# Designing a minibinder against PET54

The target was protein PET54 from Saccharomyces cerevisiae.

Target sequence: MKASSKAIKLVLDHLKSTGRVLGSVESGNSATISEKTASVNKQQQLQEKKPSVLQYRSYNPYLVKEDFLSILPENLYKKRGQFTNELDFQLMKVRDPKYFQFKDQYYLFFNDYNSLTEYIKLTKHSRINKIRVKMTPLAQPLPTLLTKLQRYSKNLYNAFRSSEQYFEGLNEKVDVSGEFTTNQLRSILDSVEEIENKSVLVWNIPTKLRSHDILNYFWFYNIRSSFKIYWDDEMKRNLRFISFENSHDAYRFKRNYHGLLAKELLTLSEKGDAADYSLEMDDSKILIEHLSE

Starting binder: SDEVRYLLERARFLLFFAQWLIRFAEYLADQGDYETAIELFNEALEILEKALDLLDQARKKAEELGDPSLAEKIRDLMKEAREKLEEAEELIQRAEQMLKEK

Co-folded model of the target and the binder:
């Protein structure tokens, strides 16, 4: 049992350090890059402000900002930390707004469109993990993008607070009133990043464990919210959202429990009531995804 | 329509899980743990087969309701799921070959 946890810990540490090594895995990029790009009708573009956002499609969920900086010419990359760099951007991993699952794409949010076009020019022949980079300006108008990000941000914020707010909020309309500004976009991105740093998705915690059981079993992790986003009784699979008061506990939770057999979680209970769960569980592994990683 | 929606939600959830399993199994195979990788690939195949069954049920219900646009969308999802299943089978064969060489 402890040897299994030790091996799992080594795997987790390796994943953090070598995410790029896993390239070329499953259904690769859903590279349905529509080339729509129709960046052509200037009058319509003036009425529908274009966001300064690049879309990068990749099946690799482990890319970090450094992967996108390292493909810039060496001179610009090495000076990034010493000077204000006009090519600076915020990176966002695009996730489904209901289950928070990675959607095989990233957004790079630039301060202005000139920076976006310069980044495309400088990276046109670059590769990430041996795959030629194809950075595409997002065609959606800023209001459409903001509505979509607000939907995601609201669902995530509601999940961070409680299951009741998450489920009640799924059907609420997102009100994107007011001006569509860079400050509003930055505020959404910063809010999302803060919550994602403190949150994990967990597959296969035994379905019969309720939120208070999770809080009691893991009292030393400062869990803020824990609930099942979805469960399938027939297949005995579930997805649980767990948020923490701080990012350190989110990282520590993943480090200690990712890859653990679900029945081993039940045997960690002092009460022995877990014996009923272990008789009904298969040998599923608990799989943990940190939303920031 | 509610039944079709329920079947589609289940299938989508299982497709996300299978994709997660395949990513983790491929990492393990890269680290040389081919036995564990094969176990997870086979679990992903089981999950994908169930997802395809749910999608097929949803497609049939959509056709019964006279909604060909929905049935076509479901067929597209089934095509994606079959492609993932074929990729997983190929990954299993490669992992088994690597295990045999050791």
């Amino acid at each position: 049992m402890k040897a299994s946890s030790k091996a799992i810990k080594l795997v987790l540490d390796h994943l953090k350090s070598t995410g790029r090594v896993l390239g070329s895995v499953e259904s690769g990029n859903s590279a349905t890059i529509s080339e729509k790009t129709a960046s052509v009708n200037k009058q319509q573009q003036l009425q529908e402000k274009k966001p300064s956002v690049l879309q990068y499609r990749s099946y690799n969920p482990y890319l970090v900002k450094e992967d996108f900086l390292s493909i810039l010419p060496e001179n610009l990359y090495k000076k990034r930390g010493q000077f204000t760099n006009e090519l600076d951007f915020q990176l966002m991993k695009v996730r489904d707004p209901k289950y928070f699952q990675f959607k095989d794409q990233y957004y790079l949010f630039f301060n202005d469109y000139n920076s976006l076009t310069e980044y495309i020019k400088l990276t046109k022949h670059s590769r990430i993990n041996k795959i030629r980079v194809k950075m595409t300006p997002l065609a959606q108008p800023l209001p459409t993008l903001l509505t979509k990000l607000q939907r995601y941000s609201k669902n995530l914020y509601n999940a961070f607070r409680s299951s009741e707010q998450y489920f009640e909020g799924l059907n609420e309309k997102v009100d994107v009133s007011g001006e569509f500004t860079t400050n509003q976009l930055r505020s959404i991105l910063d809010s999302v990043e803060e919550i994602e740093n403190k949150s994990v998705l967990v597959w296969n915690i035994p379905t019969k464990l309720r939120s208070h059981d999770i809080l009691n079993y893991f009292w030393f992790y400062n869990i803020r919210s824990s609930f099942k986003i979805y469960w399938d009784d027939e297949m005995k699979r579930n997805l649980r959202f767990i948020s923490f008061e701080n990012s350190h506990d989110a990282y520590r939770f993943k480090r200690n429990y990712h890859g653990l057999l679900a029945k081993e979680l039940l045997t960690l209970s002092e009460k022995g009531d877990a014996a009923d769960y272990s008789l009904e569980m298969d040998d599923s592994k608990i799989l943990i995804e940190h939303l920031s990683e | 329509s509610d039944e079709v929606r329920y079947l589609l939600e289940r299938a989508r959830f299982l497709l996300f899980f299978a994709q997660w399993l395949i990513r983790f199994a491929e990492y393990l195979a890269d680290q040389g743990d081919y036995e564990t990788a094969i176990e997870l690939f086979n679990e992903a195949l089981e999950i994908l087969e169930k997802a395809l069954d749910l999608l097929d049920q949803a497609r049939k219900k959509a056709e019964e309701l006279g909604d060909p646009s929905l049935a076509e969308k479901i067929r597209d999802l089934m095509k994606e799921a079959r492609e993932k299943l074929e990729e997983a089978e190929e990954l299993i064969q490669r992992a088994e070959q690597m295990l045999k060489e050791k």

All structures and binding effects here were computed, and none was tested by experiment.

## Round 1

We began with binder mutations F13→W/F17→L, and the predicted call was: worse. F13 had nestled among target W203, Y230, R237, N238 and L239, while F17 lay against W203, N204 and R237. The mutant could not be placed reliably. Perhaps tryptophan was too bulky, or leucine covered too little surface. The starting design remained the incumbent.

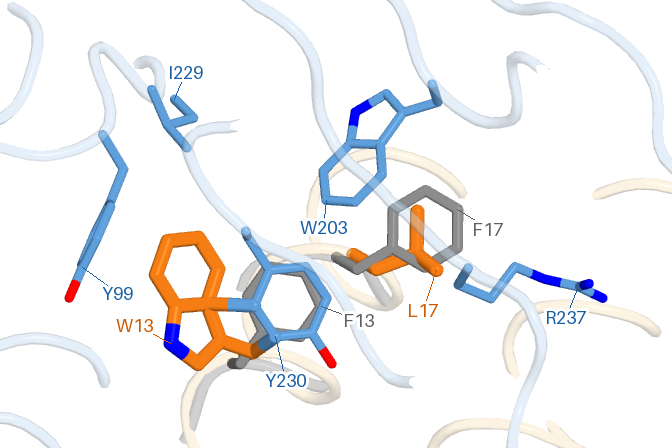
F13→W/F17→L near target Y99, W203, I229, Y230 and R237 (blue), with old side chains (gray) overlaid on the new pose and its side chains (orange). Here and below, any dashes link polar atoms that lie close in one sampled model; the text counts only contacts that most of the models share.

## Round 2

For F16→M/F17→Y/T36→D, the computed guess was roughly unchanged binding. M16 kept target Y99 and Q101 but let go of D96. The hydroxyl of Y17 offered a hydrogen bond to target N204, and D36 formed a salt bridge with target K285, which threonine had only grazed. These attractive-looking contacts brought no net gain, so the incumbent stayed.

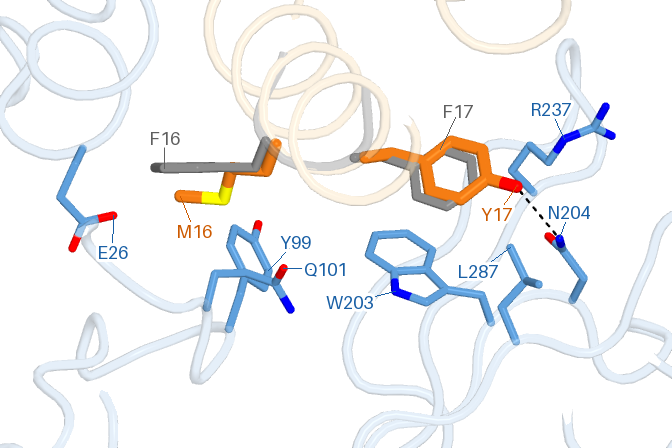
F16→M/F17→Y, old binder overlaid on the new pose, with target E26, Y99, Q101, W203, N204, R237 and L287.

## Round 3

In this binder, F17→Y/F24→L was predicted to boost binding. Y17 preserved the ring packing against target W203 and R237 and hydrogen-bonded to N204. The smaller L24 merely brushed target H258 and L287, where phenylalanine had packed.

As the binder shifted, its R23 hydrogen-bonded to the backbone of target Y59 and its E39 paired with target K285, although F13 lost target R237. Y17 had also appeared in round 2 without a net gain, so I could not credit it alone. Both mutations were carried forward.

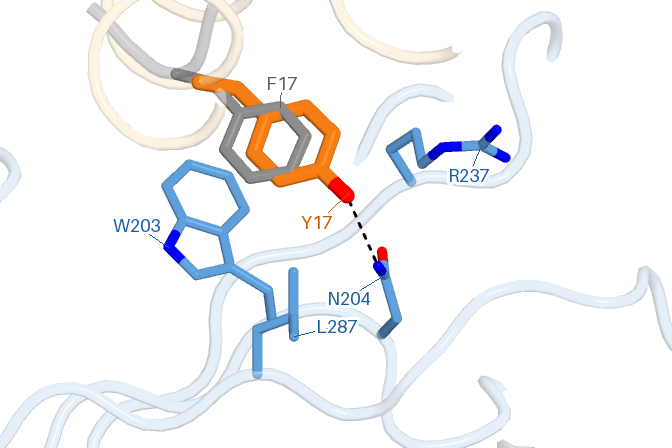
F17→Y, old binder overlaid on the new pose, with target W203, N204, R237 and L287.

## Round 4

Computationally, the binder carrying F16→M/Y27→W bound far more favorably than the incumbent. M16 again held target Y99 and Q101 without D96, W27 took over tyrosine's place against target Y62, and binder E9 stopped packing against target Y99. Flexible methionine may have fitted more easily, and the broad indole may have covered Y62 better. The pair entered the incumbent together.

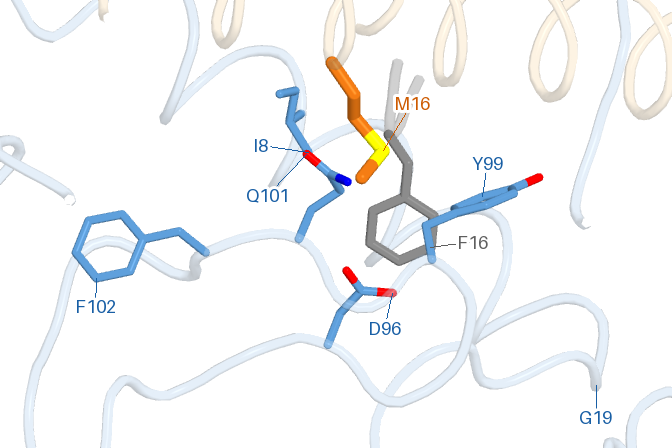
F16→M with target I8, G19, D96, Y99, Q101 and F102.

## Round 5

Next came L24→F/W27→Y/L28→E, and the predicted call was: far worse. Binder position 24 moved from target L287 to H258, Y27 still met target Y62, and R23 lost its hydrogen bond to target Y59. Position 28 had no lasting target contact before or after, though a charge replacing leucine might have disturbed the binder's own packing. Nothing was kept.

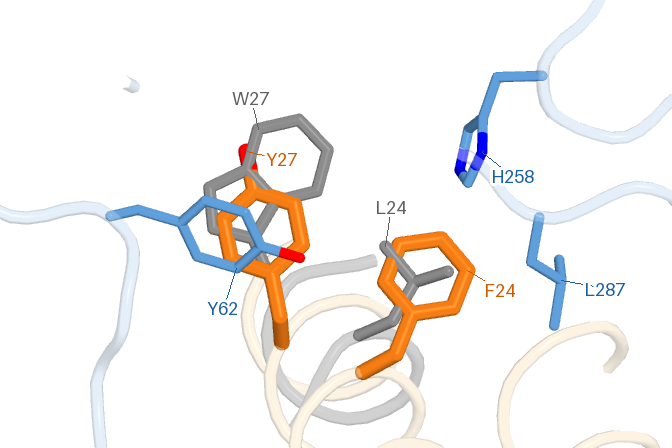
L24→F/W27→Y with target Y62, H258 and L287.

## Round 6

For R10→K, the modeled expectation was much weaker binding. R10 had formed salt bridges with target D232 and E234; with lysine, no dependable binding arrangement emerged. Since the charge was unchanged, I inferred that this acidic patch needed arginine's reach and its broad, hydrogen-bonding guanidinium group. R10 stayed.

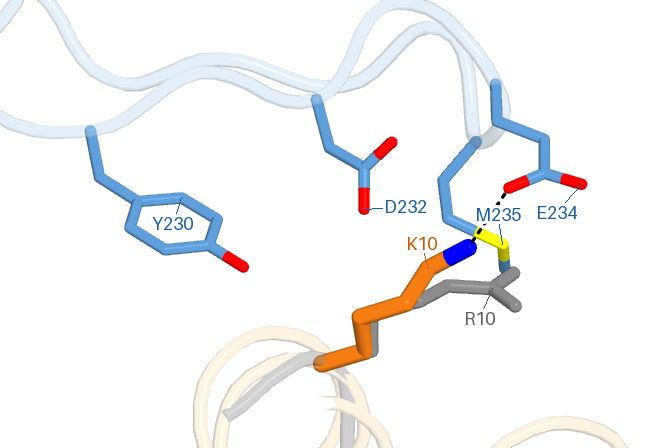
R10→K, old binder overlaid on the new pose, with target Y230, D232, E234 and M235.

## Round 7

In this binder, L24→F/W27→Y/D53→K left predicted binding about the same. F24 again exchanged target L287 for H258, Y27 rested on target Y62, and position 53 never settled against the target. Binder R23 lost its hydrogen bond to target Y59, and binder K50 its salt bridge with target E234.

Only positions 28 and 53 differed from round 5, suggesting that E28 had hurt, K53 had helped, or both. The incumbent held.

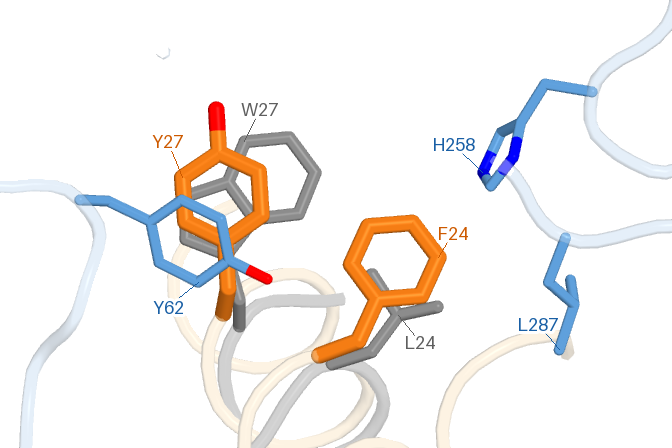
L24→F/W27→Y beside target Y62, H258 and L287.

## Round 8

Computationally, the binder carrying L24→F alone bound more favorably than the incumbent. Leucine had leaned on target L287, whereas phenylalanine met H258, plausibly gaining from contact between the rings. F24 was carried forward. In hindsight, its companions in rounds 5 and 7 had apparently masked a useful mutation.

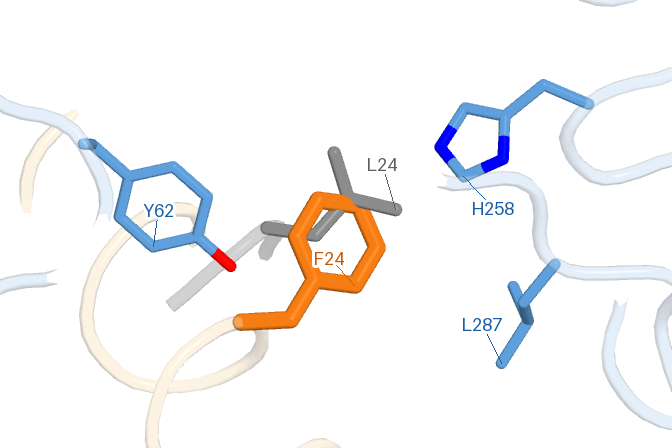
L24→F with target Y62, H258 and L287.

## Round 9

For M16→F/W27→Y/K102→R, the predicted call was: far worse. F16 regained target D96, Y27 slipped off target Y62, and binder position 102 stayed out of steady contact. The shifted binder added a hydrogen bond from E9 to target Y99 and a salt bridge from R12 to target D96, which evidently did not compensate. Undoing round 4's pair seemed the likeliest cause, and the incumbent remained.

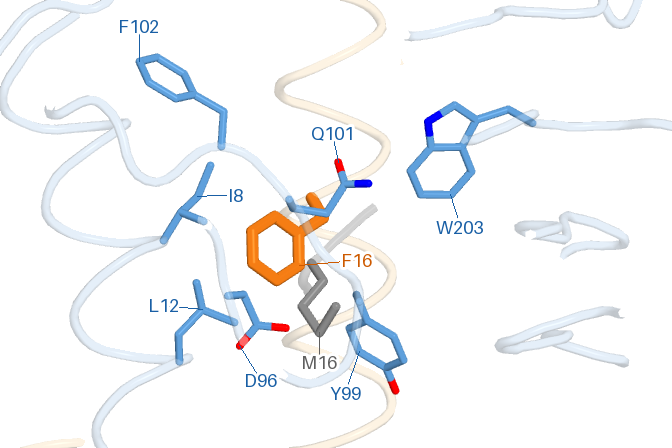
M16→F with target I8, L12, D96, Y99, Q101, F102 and W203.

## Round 10

The computed guess was that W20→F/W27→Y weakened binding. F20 still lay against target W203 and L287 but, lacking the indole NH, lost the hydrogen bond to E289. Y27 retained target Y62. The missing bond offered a plausible explanation, although the smaller ring at 27 could have contributed. Neither mutation was kept.

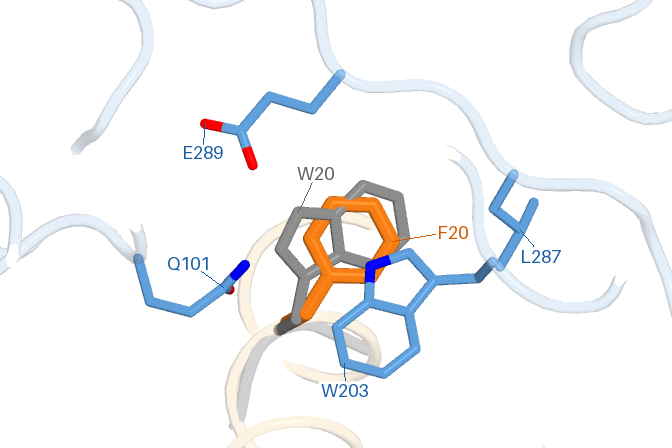
W20→F with target Q101, W203, L287 and E289.

## Round 11

In this binder, W27→Y/I47→Y was predicted to reduce binding sharply. I47 had only skimmed target M235 and R237; Y47 pressed against the former and hydrogen-bonded to the latter. But the binder now sat differently, with Y27 against target R20 instead of Y62. The bulkier residue at 47 may have been incompatible with the earlier placement. The incumbent stood.

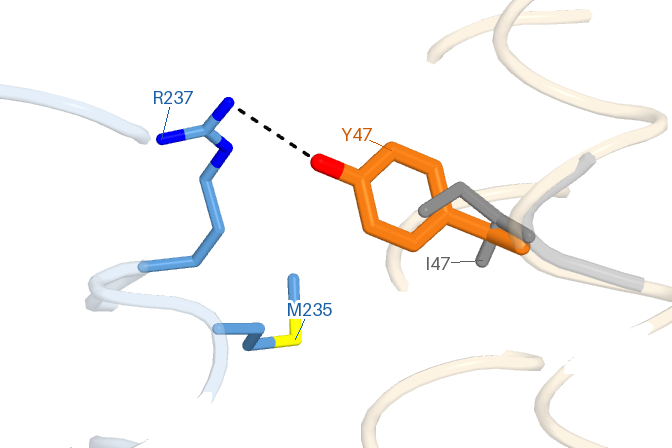
I47→Y, old binder overlaid on the new pose, with target M235 and R237.

## Round 12

Computationally, the binder carrying E46→Y bound slightly more favorably than the incumbent. Glutamate had hardly reached target M235 and R237, while tyrosine settled against M235, whose nonpolar side chain probably suited a ring better. Binder R23 gained packing against target Y59, but K50 lost its salt bridge with target E234, perhaps limiting the benefit. Y46 was carried forward.

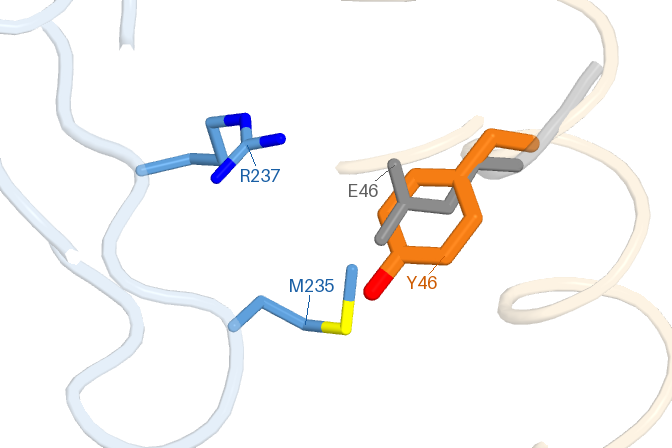
E46→Y with target M235 and R237.

## Round 13

Then came W27→Y/E43→D/Y46→E, and the predicted call was: far worse. Y27 kept target Y62, but D43 lost glutamate's salt bridge with target R237, presumably because aspartate was too short. E46 gave up target M235, while binder K50 recovered target E234. I suspected the shortened acid, though it was never tried alone. The incumbent was retained.

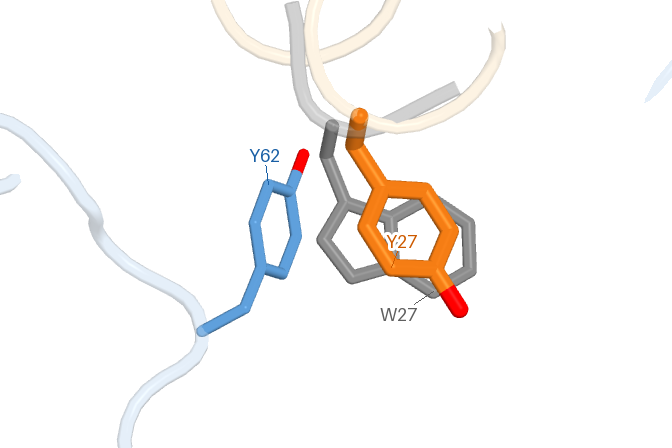
W27→Y with target Y62.

## Round 14

My reading of the prediction was that W27→Y/Y46→E/R94→E probably weakened binding. Y27 still touched target Y62, E46 again lost target M235, and K50 again paired with target E234. Position 94, on the binder's third helix, made no persistent target contact either way. Reduced aromatic packing could have explained a decline, and the mutations were dropped.

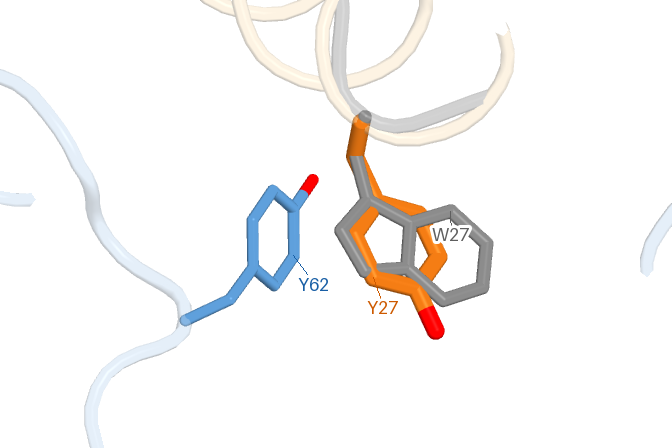
W27→Y, old binder overlaid on the new pose, with target Y62.

## The resulting design

The best design overall came from round 12 and carried F16→M/F17→Y/Y27→W/E46→Y, with position 24 back at phenylalanine. It was predicted to bind far better than the start, through a confidently modeled interface.

Final binder: SDEVRYLLERARFLLMYAQWLIRFAEWLADQGDYETAIELFNEALYILEKALDLLDQARKKAEELGDPSLAEKIRDLMKEAREKLEEAEELIQRAEQMLKEK

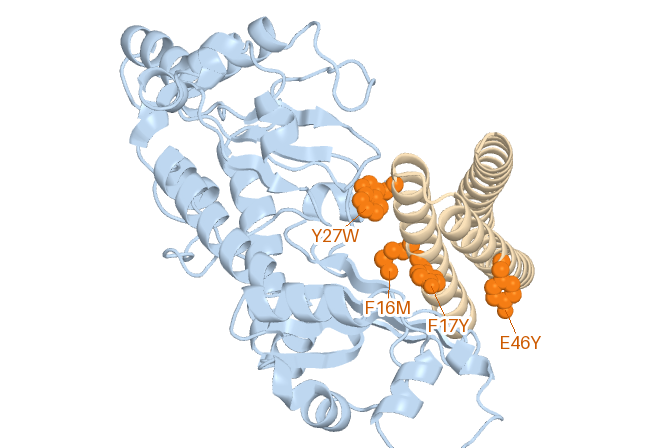
The final complex, with the target pale blue, the binder pale orange and side chains differing from the start as orange spheres.

## What PET54 wanted from a binder

The predictions favored a largely aromatic face on the binder's first helix: F13, Y17 and W20 around target W203, F24 against target H258, and W27 against target Y62. Y17 and W20 also supplied hydrogen bonds, to target N204 and E289 respectively. Flexible M16, beside target Y99 and Q101, was favored together with W27, though neither was tested alone.

Around that face, the favored design paired binder R10 with target D232 and E234, binder E39 with target K285, and binder E43 with target R237. Binder R23 held the backbone of target Y59, while binder L14, Y46 and K50 covered target M235.

The predictions argued most directly against lysine at 10 and, less strongly, leucine at 24. Evidence against binder W13, L17, F20, Y27, E28, D43 and Y47 came only from combined mutations. Overall, they favored preserving side-chain reach and shape, since keeping a charge or adding a contact did not ensure equal or better predicted binding.